# Editing a minibinder against the Likavirus terminase small subunit

The target is the terminase small subunit from Likavirus.

Target sequence: MSELNETTPKTTTRKRTPRKAPAPKPEPTGYQSELLALIDQVNEQAIRDIHDQNRRHYAIRAESWAKVGPSLSGSIMTNASLVLAQHDPAEMRKHLLNLAAVALAKVEEIDGASK

Starting binder sequence: SEMELLREGIRQLKEVLERVDGMTPEVRELLEDFLESAEKQERSGEPFSEEFRYRFDTVMEIVQYYREQLQ

Backbone model:
């Protein structure tokens, strides 16, 4: 019984509609819709927290390796870690270019040594 | 186990600090500060916090880099 749902002009509480309308699939009602939105928000926050923790890890790694200095290993590990610490594509691009420059410099050194 | 890894890490860290020349003062300070923290962690017997685990992993990468230079 009790379905008198479509009543008010602006949401005080009420609504309710019985039938005859074309048979589209039912949409979630108020509490169901609100619950689904909350579940989506919790899931999105959990994903963001995991990504933020990974970025903090790589930021610590970059800071530590930078203290080793500009050896091949120091430069590779520092720049690779900075790439993985970034969420901003422009900053990531900058660190990727630095990493590529380190790689090319080493290749040139190897090529010069082999003559 | 975590504790076995920590004890071996401390041993390797001490070896590197004693035998490696050429560290920047900054990385030497990093390794010395971590050694103090690692020895406190070992005495406490507490499980690793997430922050300590990240520091431990990074420091051991750097220790391995220097250990390879001791050949």
């Amino acid at each position: 019984m009790s379905e008198l749902n479509e009543t008010t002009p602006k949401t005080t509480t009420r609504k309710r509609t019985p039938r005859k309308a074309p048979a589209p699939k039912p949409e979630p009602t108020g509490y169901q819709s609100e619950l689904l939105a909350l579940i989506d928000q919790v899931n999105e926050q959990a994903i963001r927290d995991i990504h933020d923790q990974n970025r903090r890890h790589y930021a610590i790694r970059a800071e530590s390796w930078a203290k080793v200095g500009p050896s091949l290993s120091g430069s590779i590990m520092t720049n690779a870690s900075l790439v993985l610490a970034q969420h901003d594509p422009a900053e990531m691009r900058k660190h990727l270019l630095n990493l590529a420059a380190v790689a090319l410099a080493k290749v040139e050194e190897i090529d010069g040594a082999s003559k | 186990s975590e504790m076995e890894l920590l004890r071996e890490g401390i041993r390797q860290l001490k070896e590197v600090l004693e035998r490696v020349d050429g560290m920047t003062p900054e990385v030497r300070e990093l390794l010395e500060d971590f050694l103090e923290s690692a020895e406190k962690q070992e005495r406490s017997g507490e499980p690793f916090s997430e922050e300590f685990r990240y520091r431990f992993d990074t420091v051991m990468e750097i220790v391995q880099y220097y250990r390879e230079q001791l050949q």

Every structure and binding outcome described here is a computational prediction rather than a measurement.

## Round 1: isoleucine 62 to valine

The predicted consequence of this edit is a large loss in binding. In the starting design, our first baseline, Ile62 on the binder's third helix rests against the target's Ser64, Trp65 and Val68. Valine is only one carbon smaller, yet the variant has no reliable placement on the target, suggesting that this largely nonpolar patch needs to be filled closely.

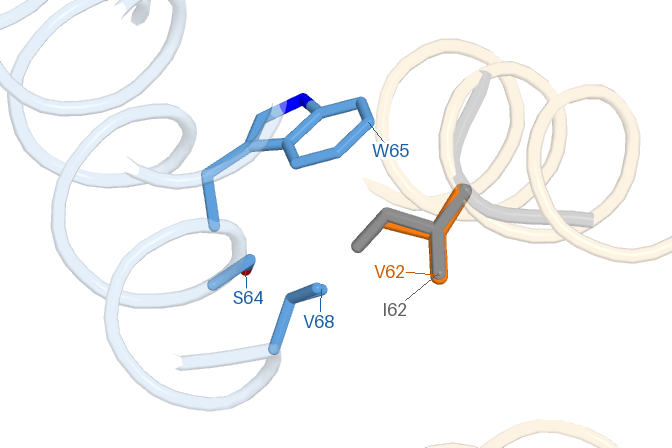
Isoleucine 62 to valine, overlaid on the baseline pose, with the old side chain gray, the new one orange and target Ser64, Trp65 and Val68 blue. Throughout, dashed lines are the polar contacts of just the one model drawn; only those that persist from model to model count as bonds in the text.

## Round 2: glutamate 26 to aspartate, tyrosine 54 to serine, glutamate 61 to valine, isoleucine 62 to threonine

Following these edits, predicted binding is severely impaired. In the baseline, binder Glu26 leans on target Lys67, binder Tyr54 on target His57, and binder Glu61 forms a salt bridge with target Arg61. Every replacement is smaller, and no convincing complex emerges. Lost reach is a plausible cause, though no single edit can be blamed.

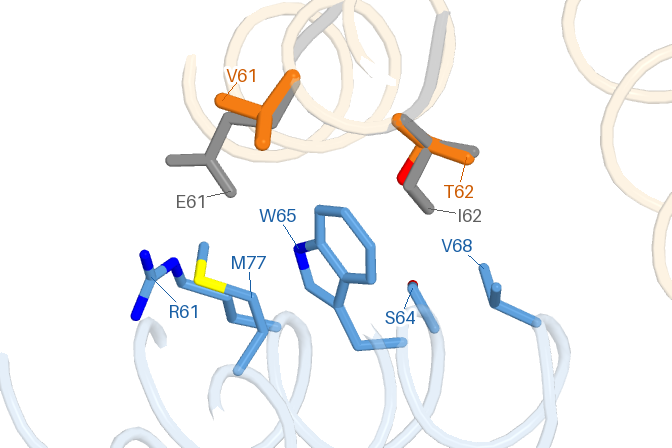
Glutamate 61 to valine and isoleucine 62 to threonine, overlaid on the baseline pose near target Arg61, Ser64, Trp65 and Val68.

## Round 3: glutamate 26 to tyrosine, glutamate 61 to glutamine, tyrosine 65 to lysine, tyrosine 66 to tryptophan

Once these edits are in place, the binder is expected to hold the target far more loosely. Binder Tyr65 ordinarily lies against the target's Trp65, Val68 and Ser73 and hydrogen-bonds to its Ser71. The variant, which lacks a dependable pose, gives up both that ring and the charge on binder Glu61, and either could matter.

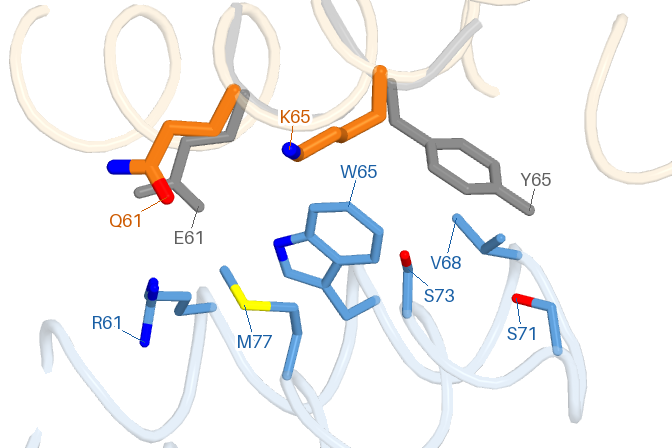
Tyrosine 65 to lysine and glutamate 61 to glutamine, overlaid on the baseline pose near target Arg61, Trp65, Val68 and Ser71.

## Round 4: glutamates 26, 50 and 61 to aspartate, tyrosine 65 to arginine

When it comes to this set, modelled binding gets much worse. Aspartate keeps the charge but shortens the side chains that reached target Lys67, Gln53 and Arg61, while arginine replaces a well-packed ring with a flexible, charged chain. The binder's position becomes uncertain, hinting that keeping the acidic charges is not enough.

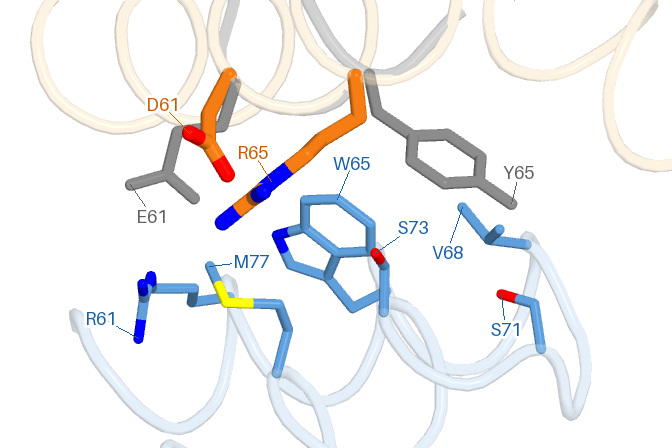
Tyrosine 65 to arginine and glutamate 61 to aspartate, overlaid on the baseline pose near target Arg61, Trp65, Val68 and Ser71.

## Round 5: glutamate 50 to asparagine

The computed effect on complex formation is a gain. Binder Glu50, in the third helix, touches and hydrogen-bonds to target Gln53, whereas the shorter, neutral asparagine only grazes it. Meanwhile, binder Tyr54 picks up packing against target Ile60, which may be worth more than the lost bond. Asn50 joins the baseline.

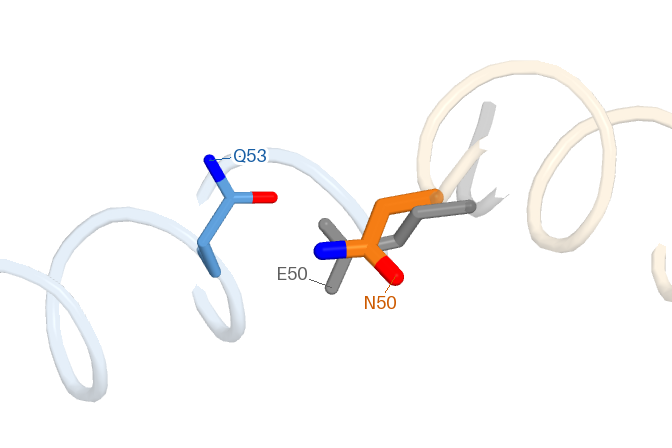
Glutamate 50 to asparagine, beside target Gln53.

## Round 6: glutamate 26 to isoleucine, tyrosine 54 to isoleucine, glutamate 61 to lysine, tyrosine 66 to leucine

After these changes, the complex shows far weaker predicted binding. Baseline Tyr54 hydrogen-bonds to the target's Gln53 and covers its His57 and Ile60, and an isoleucine side chain cannot make that bond. Lysine at binder position 61 would also face the like-charged target Arg61. Both may help explain why no clear pose is found.

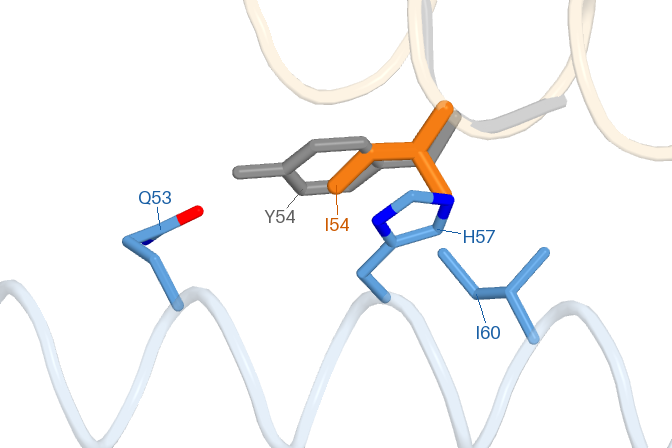
Tyrosine 54 to isoleucine, overlaid on the baseline pose near target Gln53, His57 and Ile60.

## Round 7: aspartate 57 to glutamate

With this edit made, the binder is predicted to bind more loosely. Its Asp57, in the third helix, has no steady partner on the target, and the longer glutamate merely brushes target His57. That contact does not explain the decline. Asp57 stays.

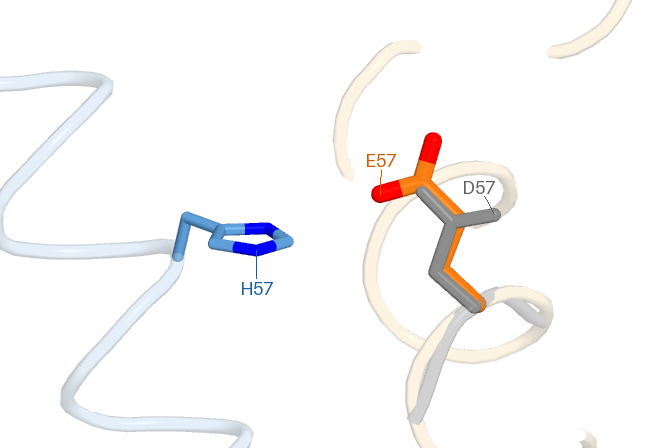
Aspartate 57 to glutamate, beside target His57.

## Round 8: glutamate 61 to glutamine

As for this edit on its own, predicted binding gets far worse. Binder Glu61 pairs with target Arg61 and both hydrogen-bonds to and presses against target Trp65. Glutamine has nearly the same shape and can still hydrogen-bond, yet the variant cannot be placed with confidence. The negative charge looks like the essential difference.

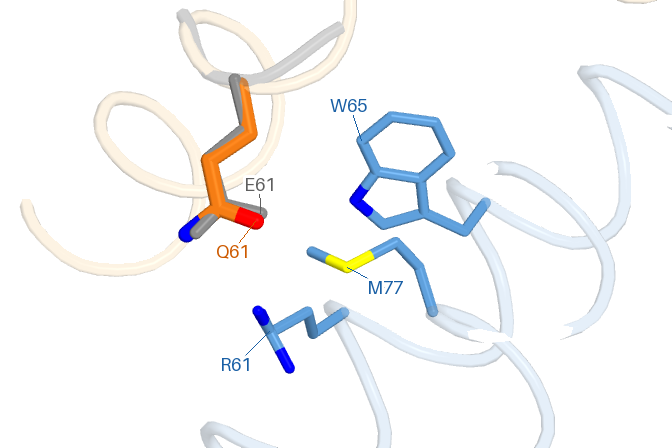
Glutamate 61 to glutamine, overlaid on the baseline pose near target Arg61, Trp65 and Met77.

## Round 9: glutamate 51 to alanine

The modelled result for the complex is a heavy loss. Binder Glu51, also in the third helix, forms a salt bridge with target Arg56. Alanine has neither the reach nor the charge, and the binder finds no settled position, so this bridge probably acts as another anchor.

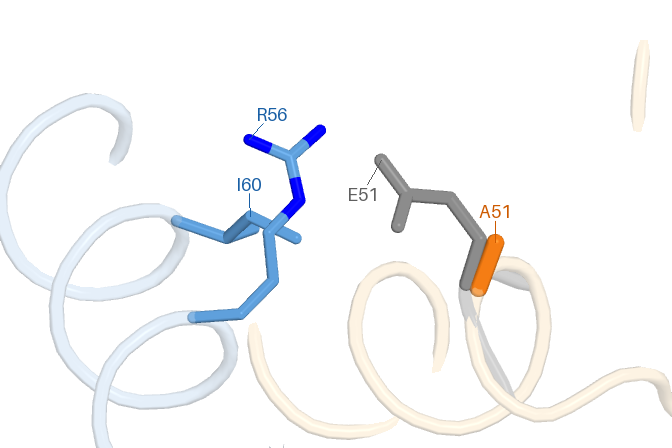
Glutamate 51 to alanine, overlaid on the baseline pose near target Arg56 and Ile60.

## Round 10: glutamate 26 to glutamine, tyrosine 54 to leucine, glutamate 61 to glutamine, isoleucine 62 to tyrosine

Following these edits, computed binding drops sharply, and no trustworthy pose remains. The set includes the glutamine at binder position 61 that was damaging by itself. Tyrosine may also be too bulky for the spot where binder Ile62 meets target Ser64, Trp65 and Val68, but this round cannot separate the effects.

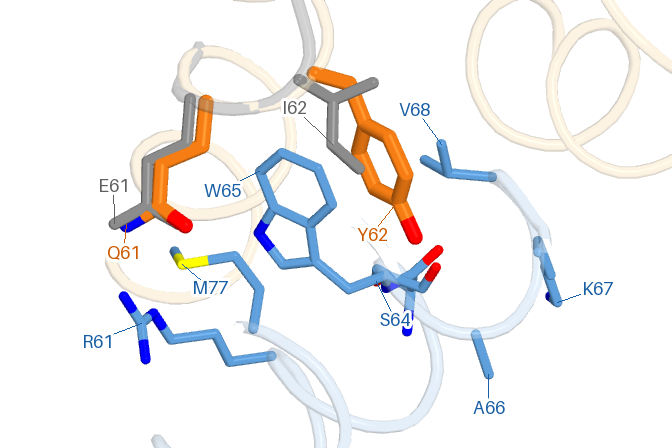
Isoleucine 62 to tyrosine and glutamate 61 to glutamine, overlaid on the baseline pose near target Arg61, Ser64, Trp65 and Val68.

## Round 11: arginine 55 to lysine

Once lysine is swapped in, the binder is expected to bind about as before. Its Arg55, in the third helix, skims target Ile60, and lysine skims both that residue and target Ser64. Trading one long, positive side chain for another seems to matter little at so light a contact. The baseline keeps Arg55.

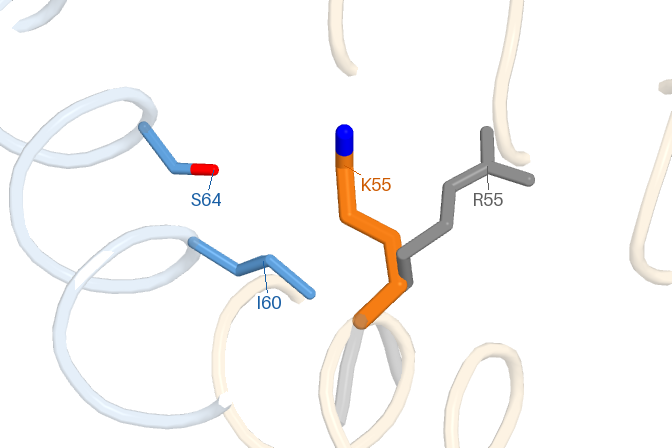
Arginine 55 to lysine, beside target Ile60 and Ser64.

## Round 12: glutamate 61 to leucine

When it comes to leucine here, modelled binding gets much worse. It could in principle pack against target Trp65, but it cannot replace glutamate's hydrogen bond to that residue or the salt bridge to target Arg61. No reliable complex appears, again pointing to a need for charge.

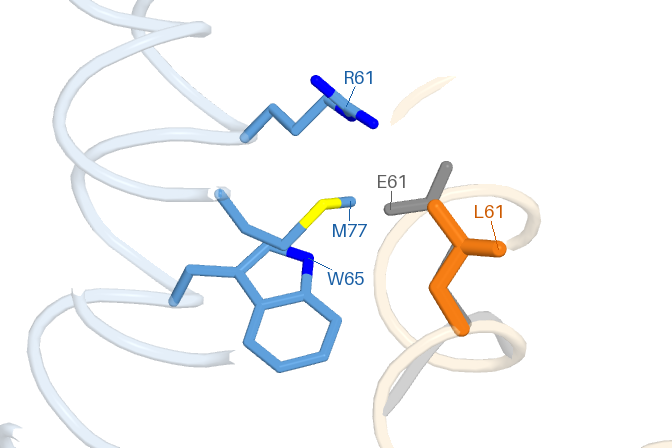
Glutamate 61 to leucine, overlaid on the baseline pose near target Arg61, Trp65 and Met77.

## Round 13: glutamate 51 to aspartate, glutamate 61 to asparagine, isoleucine 62 to lysine, tyrosine 66 to glutamate

The predicted consequence for binding is a large loss. These edits shorten the acid facing target Arg56, neutralize the one facing target Arg61 and bring charges to the nonpolar surface around target Val68. Any of these could contribute to the variant's poorly defined placement.

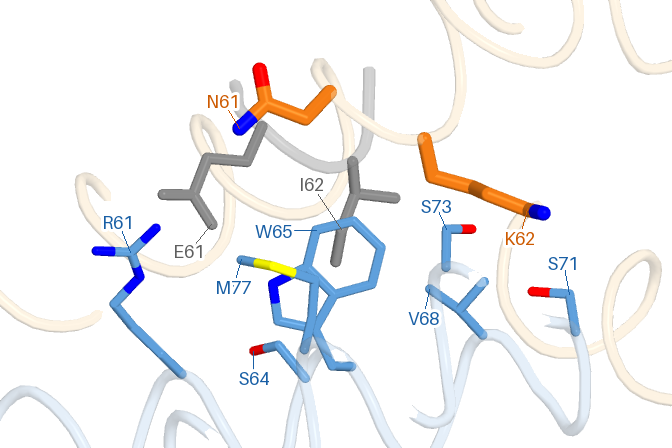
Isoleucine 62 to lysine and glutamate 61 to asparagine, with target Arg61, Ser64, Trp65 and Val68.

## Round 14: tyrosine 54 to lysine

Following this edit, predicted binding is badly impaired. The binder's tyrosine offers a broad ring to target His57 and Ile60, plus a hydrogen bond to target Gln53. With lysine there is no convincing pose, perhaps because a thin, positive side chain fits poorly on a target helix already carrying Arg56 and Arg61.

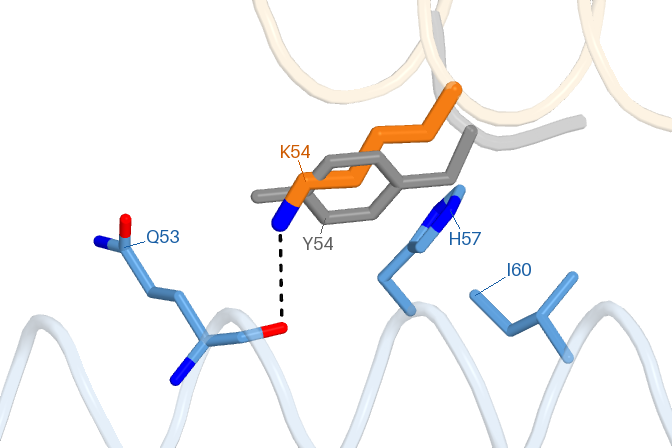
Tyrosine 54 to lysine, with target Gln53, His57 and Ile60.

## Round 15: aspartate 21 to lysine, threonine 24 to proline, valine 27 to alanine, arginine 55 to lysine

With these edits in place, the binder is predicted to bind more tightly. In the binder's loop, position 21 has no steady target contact before or after, and Pro24 gives up threonine's hydrogen bond to the backbone of target Lys67. In the second helix, Val27 sat against target Lys67 and Val68, which Ala27 and Pro24 touch only lightly.

Binder Lys55, however, now packs against target Ile60. That edit made little difference alone, so the gain presumably depends on the others, perhaps through a small shift in how the binder sits. All four enter the baseline.

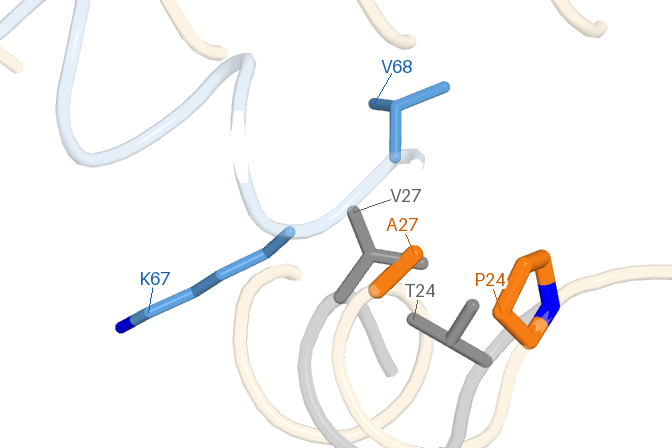
Valine 27 to alanine and threonine 24 to proline, beside target Lys67 and Val68.

## Round 16: glutamate 26 to lysine, phenylalanine 34 to methionine, threonine 58 to serine

As for this trio, computed binding gets better. Binder Lys26 rests on target Lys67 and binder Ser58 on target Arg61, as their predecessors did, while binder position 34 still makes no lasting contact. Binder Lys55 also ends up near target Lys67, a normally unfavorable pairing of like charges. The contacts do not account for the gain, but all three edits carry forward.

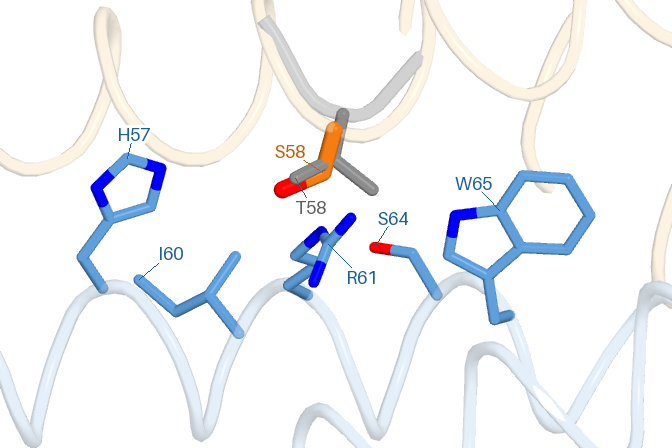
Threonine 58 to serine, with target His57, Ile60, Arg61, Ser64 and Trp65.

## Round 17: leucine 30 to tyrosine, tyrosine 54 to asparagine, tyrosine 66 to tryptophan

The modelled effect on complex formation is a large loss. Binder Tyr30 keeps leucine's packing against target Ser64 and Lys67 and adds a hydrogen bond to that serine, and binder Trp66 meets target Val68 more fully. Binder Asn54 touches and hydrogen-bonds to target His57 but loses tyrosine's hold on target Gln53 and Ile60.

Elsewhere, binder Lys26 and Lys55 stop packing against target Lys67 and Ile60, respectively, and binder Ala27 trades a backbone hydrogen bond with target Lys67 for packing. The new contacts apparently fail to repay the lost ones, and the baseline stands.

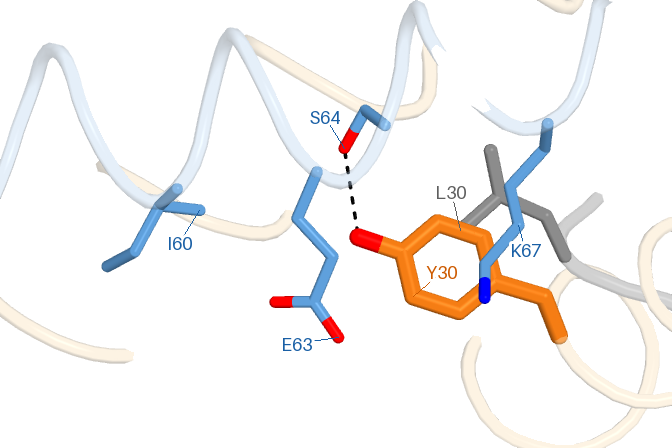
Leucine 30 to tyrosine, with target Ile60, Glu63, Ser64 and Lys67.

## The resulting design

The best design comes from round 16, with a confidently modelled interface and far better predicted binding than the start. It carries Lys21, Pro24, Lys26, Ala27, Met34, Asn50, Lys55 and Ser58.

Final binder sequence: SEMELLREGIRQLKEVLERVKGMPPKARELLEDMLESAEKQERSGEPFSNEFRYKFDSVMEIVQYYREQLQ

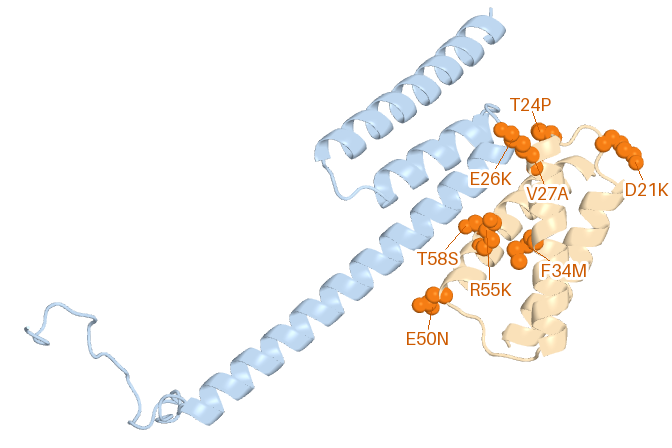
The final complex, with the target pale blue, the binder pale orange and side chains that differ from the start as orange spheres.

## What this target wants from a binder

The predictions favor an interface carried by the binder's third helix. Glutamates at positions 51 and 61 pair with target Arg56 and Arg61. Tyrosine at 54 spans target Gln53, His57 and Ile60, and isoleucine at 62 fills the patch at target Ser64, Trp65 and Val68. Tyrosine at 65 extends that packing and bonds to target Ser71, though it was never edited alone.

The predicted gains come from around this core: a neutral asparagine at binder position 50, and combinations that include small residues at 27 and 58 and lysine at 55. On the second helix, binder Lys26 and Leu30 lie against target Lys67 while binder Ala27 bonds to its backbone.

The predictions argue against removing the charge from binder Glu51 or Glu61, replacing the ring of its Tyr54, or trimming its Ile62 by even one carbon. They also suggest judging the interface as a whole, since a design can lose a hydrogen bond and improve, or gain one and fall far behind.